# Design review: a minibinder for a Streptosporangiales hydrolase

The starting design was an 84-residue minibinder that laid its β-sheet across two helices of the target, a Streptosporangiales metal-dependent hydrolase of the endonuclease/exonuclease/phosphatase family. All structures and binding changes here were computed, not measured.

Target sequence: MAVLRVLSYNVRSLRDDVDALVRVVRACRPDVLCLQEAPRLWRWRSRRRRFARAVGLAPVVNRRVGGLAILAAPDVRVVRTAHHRLTYHLGLHVRAVSIAVVEMAGRRVALATTHLDLHQGARLQHAAEVVERLAAVTGDGVDPVLTGDINEEADGPAWRLLASGMVDTGATVPRGGEMTFTARRPRKRIDAIFTGPGLRPVGAGVPLELVSEADLELATDHRPLLAEIAL

Starting binder sequence: MKKFEEDPGNMKSLSEEEAKEIAEEVLREKLGIRVRKAEILFEYISPERYMYILHVISEDGREIFVIVTLEIYPLEIFVYVLRR

Backbone model:
């Protein structure tokens, strides 16, 4: 039975120890890597390209706005992609959602990543907009996987909205570490991988069985989430 | 998560009470879910669309989130029901 390995990672513009970050990503052997806070300022294209080469993955969605990227292993077939700005709120960051519909082992999955706002009202609205965008590309044999930095814990309204319609994999099939923020002193779970009910996650969490905590602390200020999804 | 398209008729706007009525009707008619309590958590209004996010408790105690939108161009109503 084929397993899709999805890694979600807020990489803080690659401004920390990139060698440690590369080691962590490679140790996880992801089929798909979803990035938040990817470089989006000076030399962002070359910095992202160098990182993609270092981790052995190809860019699938590589859009400057929102600081998002989706990278994939060579054996993942890309069916289509999308990138959508979310409703802008004056004085806040521009937020987005990136989506790649991929096929692996005869199964189609709509992989999305986002980075929700620090402001609760904007975050709730944006979560609903992400649902709208995902609903547009799911169905007819295409099941959703949403990854990202939710910027709230599981009892918050945006998280609860997302979890009411999708499976919170870290809560349902926990494996490894639970807390994602900060990387040095993980005390909050603010990053998530959700799956539609038609998918079967078999394990999800901070991949402590694969990576050293020393590398996690050097790489960025979040810990990554790895989910394994049976196809 | 399920998406439903509803007939907007001649609507030019969407009030809080209309959003609740639409959500409750969709839950009852399409999903067989009777509503005990519905509250608006969030509203967004622009020239292009109305969006309401509702928190619903069903008669049997389940928590359900519903998103009701009225799109103006073209005129459409969508209802997204979030439950597992």
């Amino acid at each position: 039975m084929a397993v899709l390995r999805v890694l979600s990672y807020n990489v803080r513009s690659l401004r920390d120890d990139v060698d440690a970050l590369v080691r962590v990503v490679r140790a996880c052997r992801p089929d798909v890597l979803c990035l938040q806070e990817a470089p989006r300022l000076w030399r962002w294209r070359s910095r992202r390209r160098r990182f993609a080469r270092a981790v052995g993955l190809a860019p699938v969605v590589n859009r400057r706005v929102g600081g998002l990227a989706i990278l994939a292993a060579p054996d993942v077939r890309v069916v289509r992609t999308a990138h959508h700005r979310l409703t802008y709120h004056l004085g806040l960051h521009v937020r987005a959602v990136s989506i790649a519909v991929v096929e692996m082992a005869g199964r189609r999955v709509a992989l999305a990543t986002t980075h929700l706002d620090l402001h609760q009202g904007a975050r709730l609205q944006h979560a609903a907009e992400v649902v709208e965008r995902l609903a547009a590309v799911t169905g007819d044999g295409v099941d959703p996987v949403l990854t990202g930095d939710i910027n709230e814990e599981a009892d918050g309204p945006a998280w609860r909205l997302l979890a009411s319609g999708m499976v919170d994999t870290g809560a349902t099939v926990p494996r490894g570490g639970e807390m994602t923020f900060t990387a040095r002193r993980p005390r909050k779970r603010i990053d998530a991988i959700f799956t539609g009910p038609g998918l079967r996650p078999v394990g999800a969490g901070v991949p402590l069985e694969l990576v050293s905590e020393a590398d996690l602390e050097l790489a960025t200020d979040h810990r990554p989430l790895l989910a394994e999804i049976a196809l | 998560m399920k998406k439903f398209e509803e007939d907007p008729g001649n609507m030019k706007s969407l009030s809080e009470e209309e959003a609740k009525e639409i959500a409750e009707e969709v839950l009852r008619e399409k999903l067989g879910i009777r509503v005990r309590k519905a509250e608006i958590l969030f509203e967004y209004i622009s020239p292009e669309r109305y969006m309401y996010i509702l928190h619903v408790i069903s008669e049997d105690g389940r928590e359900i989130f519903v998103i009701v939108t009225l799109e103006i161009y073209p005129l459409e109503i969508f209802v997204y029901v979030l439950r597992r």

At the centre, binder residues M51, I53, F65, I67 and L82 covered a largely nonpolar patch around target L124, A128, V131 and L161, flanked by the binder's M1, F42, Y44 and Y80. Binder R49 and E63 formed salt bridges with target E132 and R160, respectively. The binder's tail, L82 to R84, hydrogen-bonded through its backbone to target S164.

## 1. L41F/F65D

The L41F/F65D mutant was compared with the parent sequence, here the starting design, and its predicted binding was judged worse. F41 reached target L124 better than leucine had. D65 hydrogen-bonded to target S164 but lacked the ring's contact with R160, and the binder's E63 salt bridge and some tail hydrogen bonds disappeared. Losing the ring probably outweighed the gains, though neither mutation was tested alone.

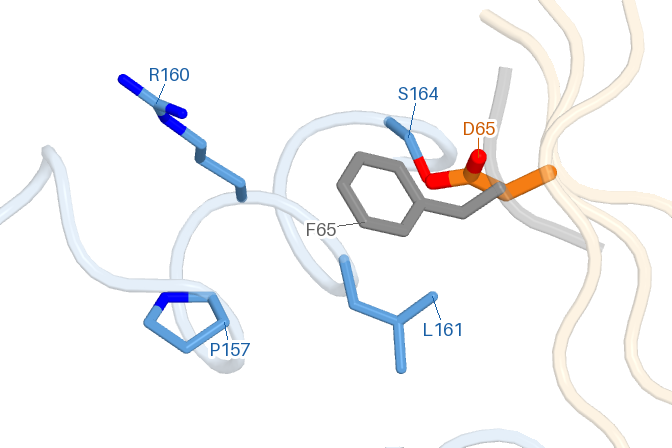
F65D near target P157, R160, L161 and S164, with the old side chain gray, the new one orange and target residues blue. These views use one predicted model apiece and draw its polar contacts as dashes; the text counts only contacts that most of the models share.

## 2. R83N/R84I

For R83N/R84I, predicted binding to the target was far lower. N83 kept the backbone bond to target S164. I84, however, made no steady contact, whereas arginine had bonded to target S164 and lain along G165, M166 and V167. Binder L82 also lost part of its hold, suggesting that the whole tail had loosened.

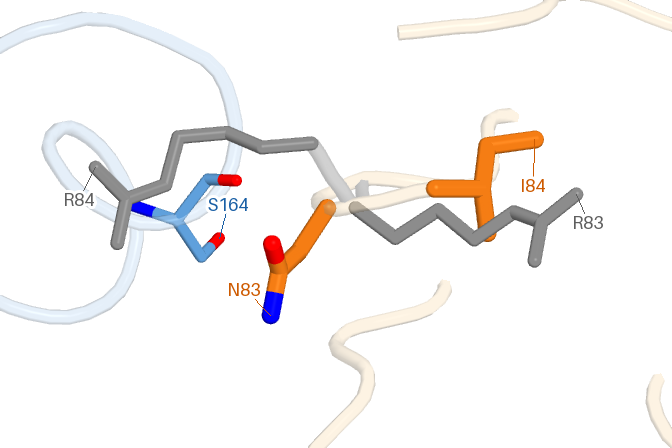
R83N/R84I beside target S164, with the old binder laid onto the new pose.

## 3. I67P

Engineered into the parent sequence, I67P greatly loosened modelled binding. Isoleucine had rested against target A128 and V131, while proline only grazed A128. Proline also lacks the backbone NH used in strand pairing, so it may have distorted the sheet.

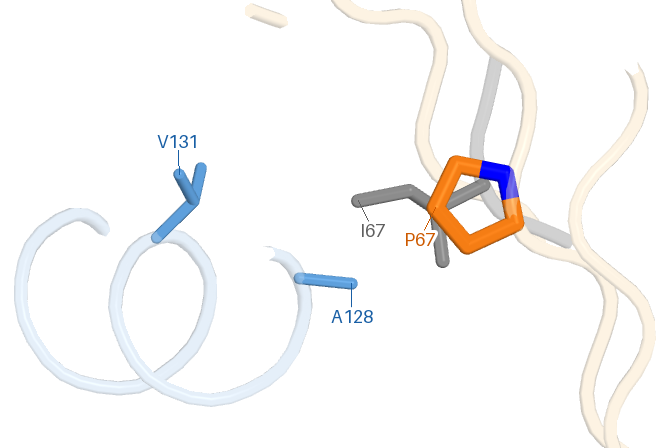
I67P with target A128 and V131.

## 4. E18Q

With E18Q, the binder was predicted to hold the target more firmly, and this mutant became the parent sequence. The mutation removed a negative charge from the binder's first helix. Neither residue made steady contact with the target, so the contacts did not explain the gain.

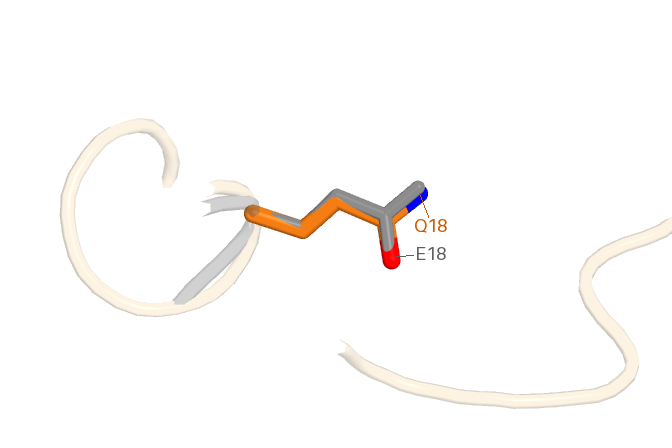
E18Q, with no target residue close enough to draw.

## 5. M51K/L82T

Assessed against the parent sequence, M51K/L82T was judged far worse in predicted binding. K51 exchanged methionine's contact with target A128 for a salt bridge to E132. T82 hydrogen-bonded to target S164 but gave up leucine's packing against V131, L161 and G165. The polar bonds apparently could not replace the lost nonpolar contact.

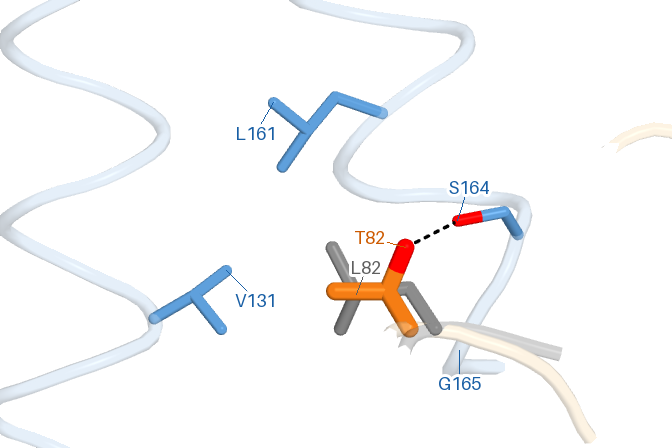
L82T with target V131, L161, S164 and G165.

## 6. I53R/F65I

For I53R/F65I, computed binding was far lower, and the mutant could not be placed reliably on the target. I53 had met target L124 and A128, and F65 had covered R160, L161 and S164. Burying a charge and removing a broad ring were both plausible causes.

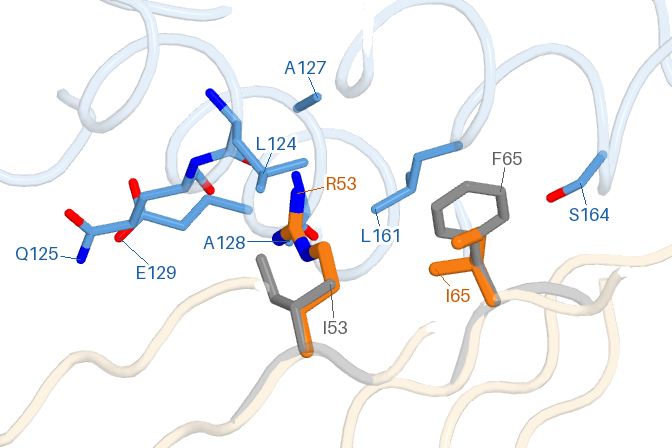
I53R/F65I laid onto the earlier design's pose, near target L124, A128, L161 and S164.

## 7. L82F/R84L

Introduced into the parent sequence, L82F/R84L sharply weakened predicted binding. F82 still touched target V131 and L161, and L84 met R160, but both positions lost their hydrogen bonds to target S164. The binder shifted, bringing its F42 and Y44 against target H89. The larger ring may have fitted poorly, although its effect could not be separated from losing the arginine.

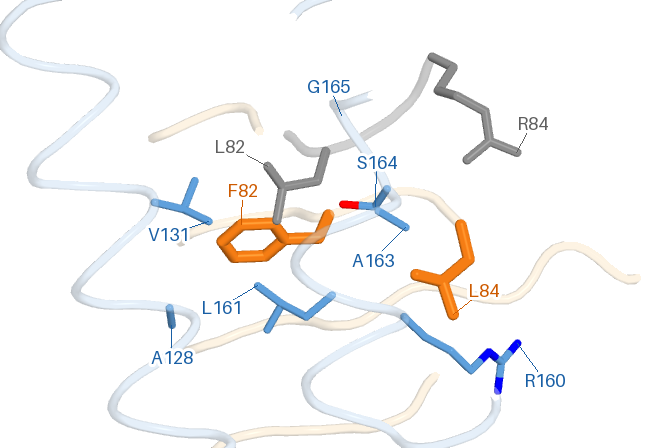
L82F/R84L with target residues including V131, R160, L161 and S164.

## 8. E71A/Y80N

With E71A/Y80N, the binder was expected to hold the target about as firmly, and the parent sequence was retained. A71 removed a negative charge near target E132, while N80 only skimmed target E132 and A135, which tyrosine had covered. Reduced repulsion may have offset lost packing, or neither mattered much.

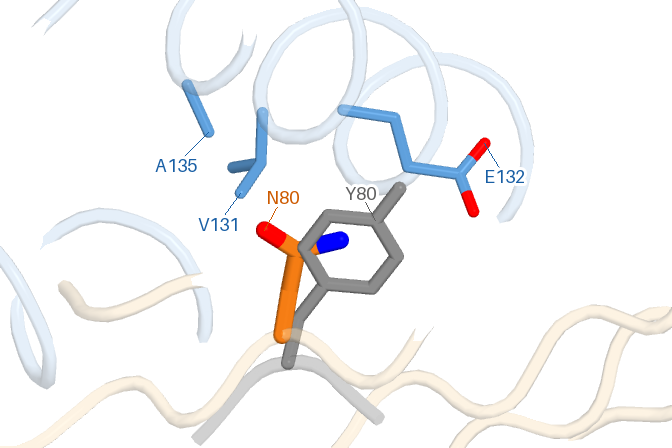
Y80N with target V131, E132 and A135.

## 9. L41K

The L41K mutant was weighed against the parent sequence, and its modelled binding was judged worse. Both side chains, on the binder's second strand, only brushed target L124, so the contacts offered little explanation. A charge beside that nonpolar residue may have been unfavorable.

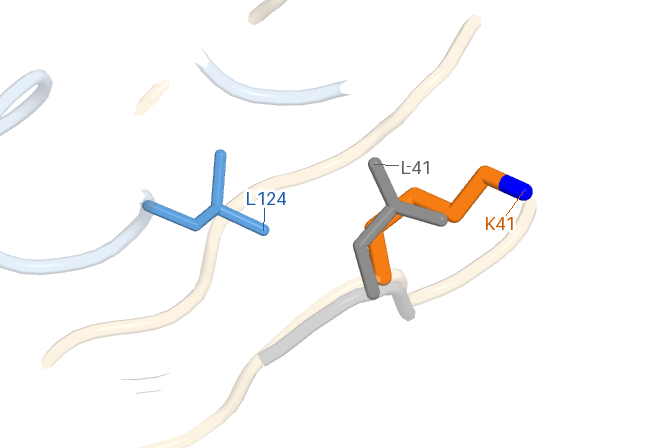
L41K beside target L124.

## 10. I67K

For I67K, predicted binding was much lower, and no dependable bound arrangement emerged. Lysine would have put a charge where isoleucine met target A128 and V131. Together with I67P, this suggested a need for a nonpolar residue suited to a strand.

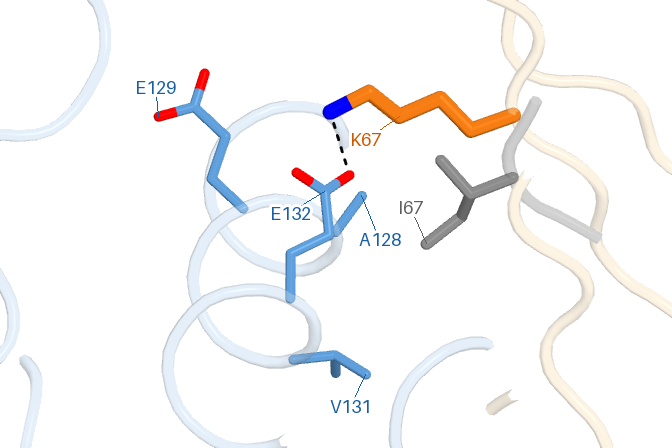
I67K with target A128, E129, V131 and E132.

## 11. R84T

Built into the parent sequence, R84T loosened computed binding. Threonine kept the backbone bond to target S164 and touched G165 and M166, but lost arginine's hydrogen bond to the target's A163 backbone and its contact with V167. The shorter side chain probably lacked the reach.

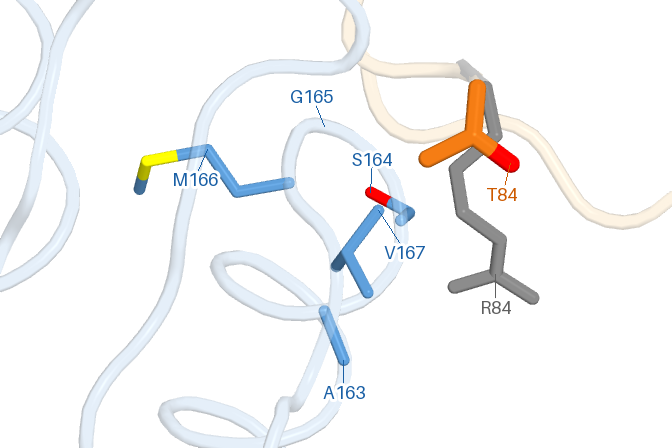
R84T with target A163, S164, G165, M166 and V167.

## 12. E25R/E43A

With E25R/E43A, the binder held the target more firmly in the prediction, and both mutations joined E18Q in the parent sequence. Positions 25, in the first helix, and 43, in the second strand, had no steady target contact before or after. A less negative binder might suit a site bearing target E129 and E132, but no contact demonstrated this, and neither mutation could be credited alone.

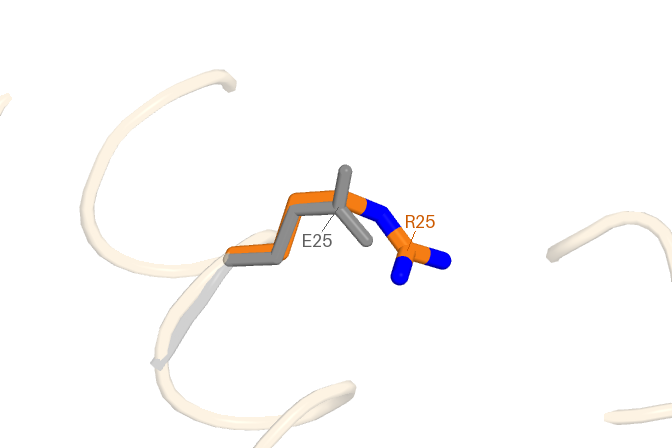
E25R, with no target residue near enough to be shown.

## 13. M51R

Set against the new parent sequence, M51R was rated far worse in predicted binding. From the third strand, arginine formed salt bridges with target E129 and E132 instead of resting on A128. Binder R49 lost its own bridge to E132, and binder I67 lost contact with target V131. The arginine seemed to compete with an existing charge pair while disturbing the central packing.

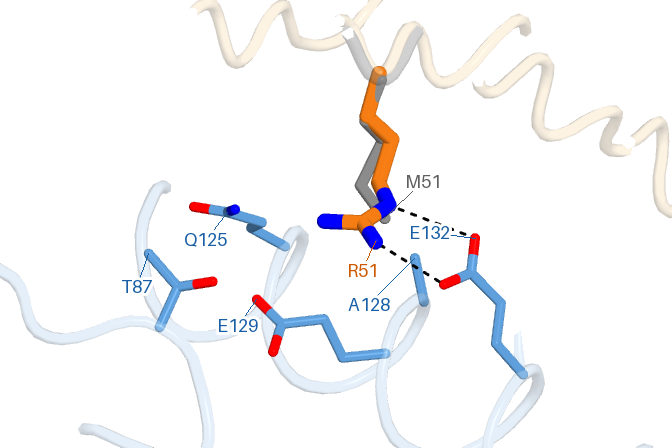
M51R with target T87, Q125, A128, E129 and E132.

## 14. M51R/L82V

For M51R/L82V, modelled binding was far lower. R51 made the same exchange of contacts as before. V82 kept target L161 and the backbone bond to S164 but no longer reached V131 or G165. Since M51R alone had already carried a large penalty, valine's share remained uncertain.

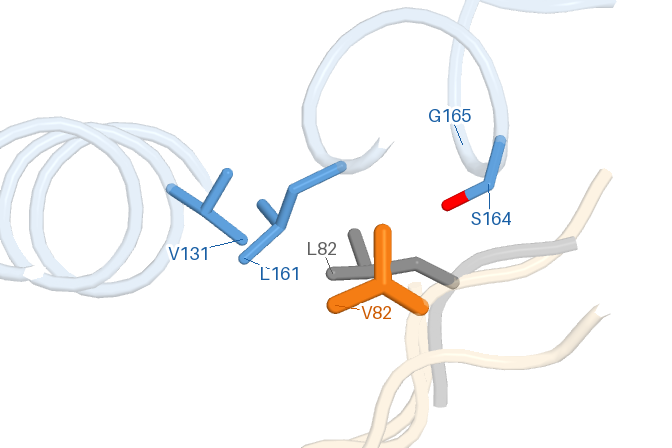
L82V with target V131, L161, S164 and G165.

## 15. M51R/I53V

Placed in the parent sequence, M51R/I53V greatly weakened predicted binding. R51 again paired with target E129 and E132 as binder R49 lost its bridge. V53 touched target L161 in place of L124 and A128. The arginine could have accounted for the loss, leaving I53V unresolved.

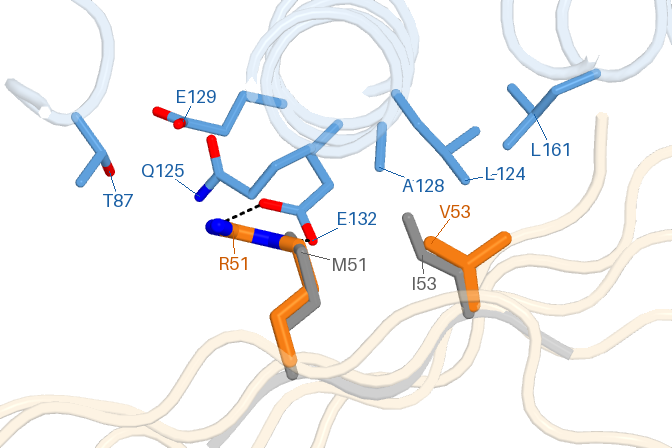
M51R/I53V with target residues including L124, A128, E129, E132 and L161.

## 16. T69V/R83G

With T69V/R83G, the binder was predicted to hold the target roughly as firmly, and neither mutation was carried forward. Position 69 remained in only marginal contact with target E132. G83 kept its backbone bond to target S164, which needs no side chain, although binder R84 lost its corresponding bond.

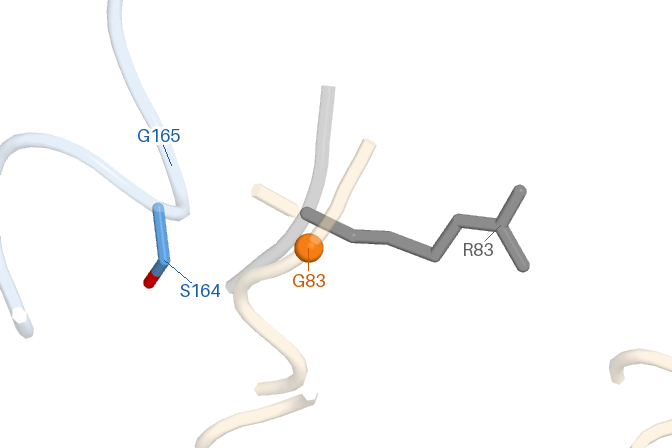
R83G with target S164 and G165.

## The final design and the target's preferences

The best design was E18Q/E25R/E43A. It was predicted to bind better than the start, through a confidently modelled and largely unchanged interface.

Final binder sequence: MKKFEEDPGNMKSLSEEQAKEIAERVLREKLGIRVRKAEILFAYISPERYMYILHVISEDGREIFVIVTLEIYPLEIFVYVLRR

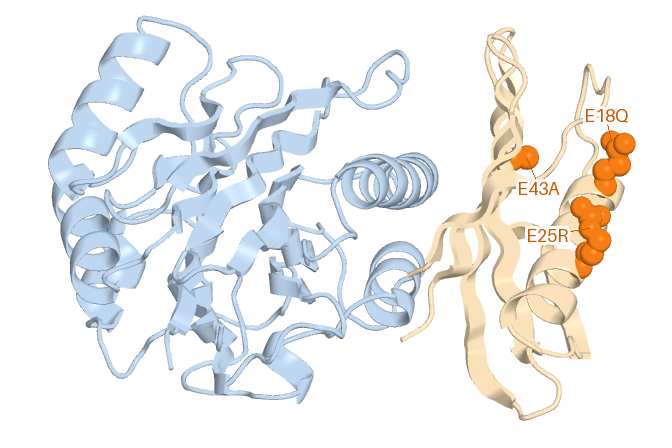
The final complex, with the target pale blue, the binder pale orange and side chains that differ from the start as orange spheres.

The predictions favored a nonpolar binder face over target L124, A128, V131 and L161. Single mutations supported methionine at binder position 51 and isoleucine at 67. Support for isoleucine at 53, an aromatic ring at 65 and leucine at 82 came only from paired mutations. In the tail, the predictions favored backbone bonding to target S164 and a long arginine at 84, while position 83 tolerated glycine alongside T69V.

The changes to avoid, by these predictions, were charge or proline in the central face, even when a charge gained salt bridges, along with lysine at 41 and a shorter side chain at 84. The only predicted gains came from replacing binder glutamates outside the contact surface while leaving the nonpolar centre and tail intact.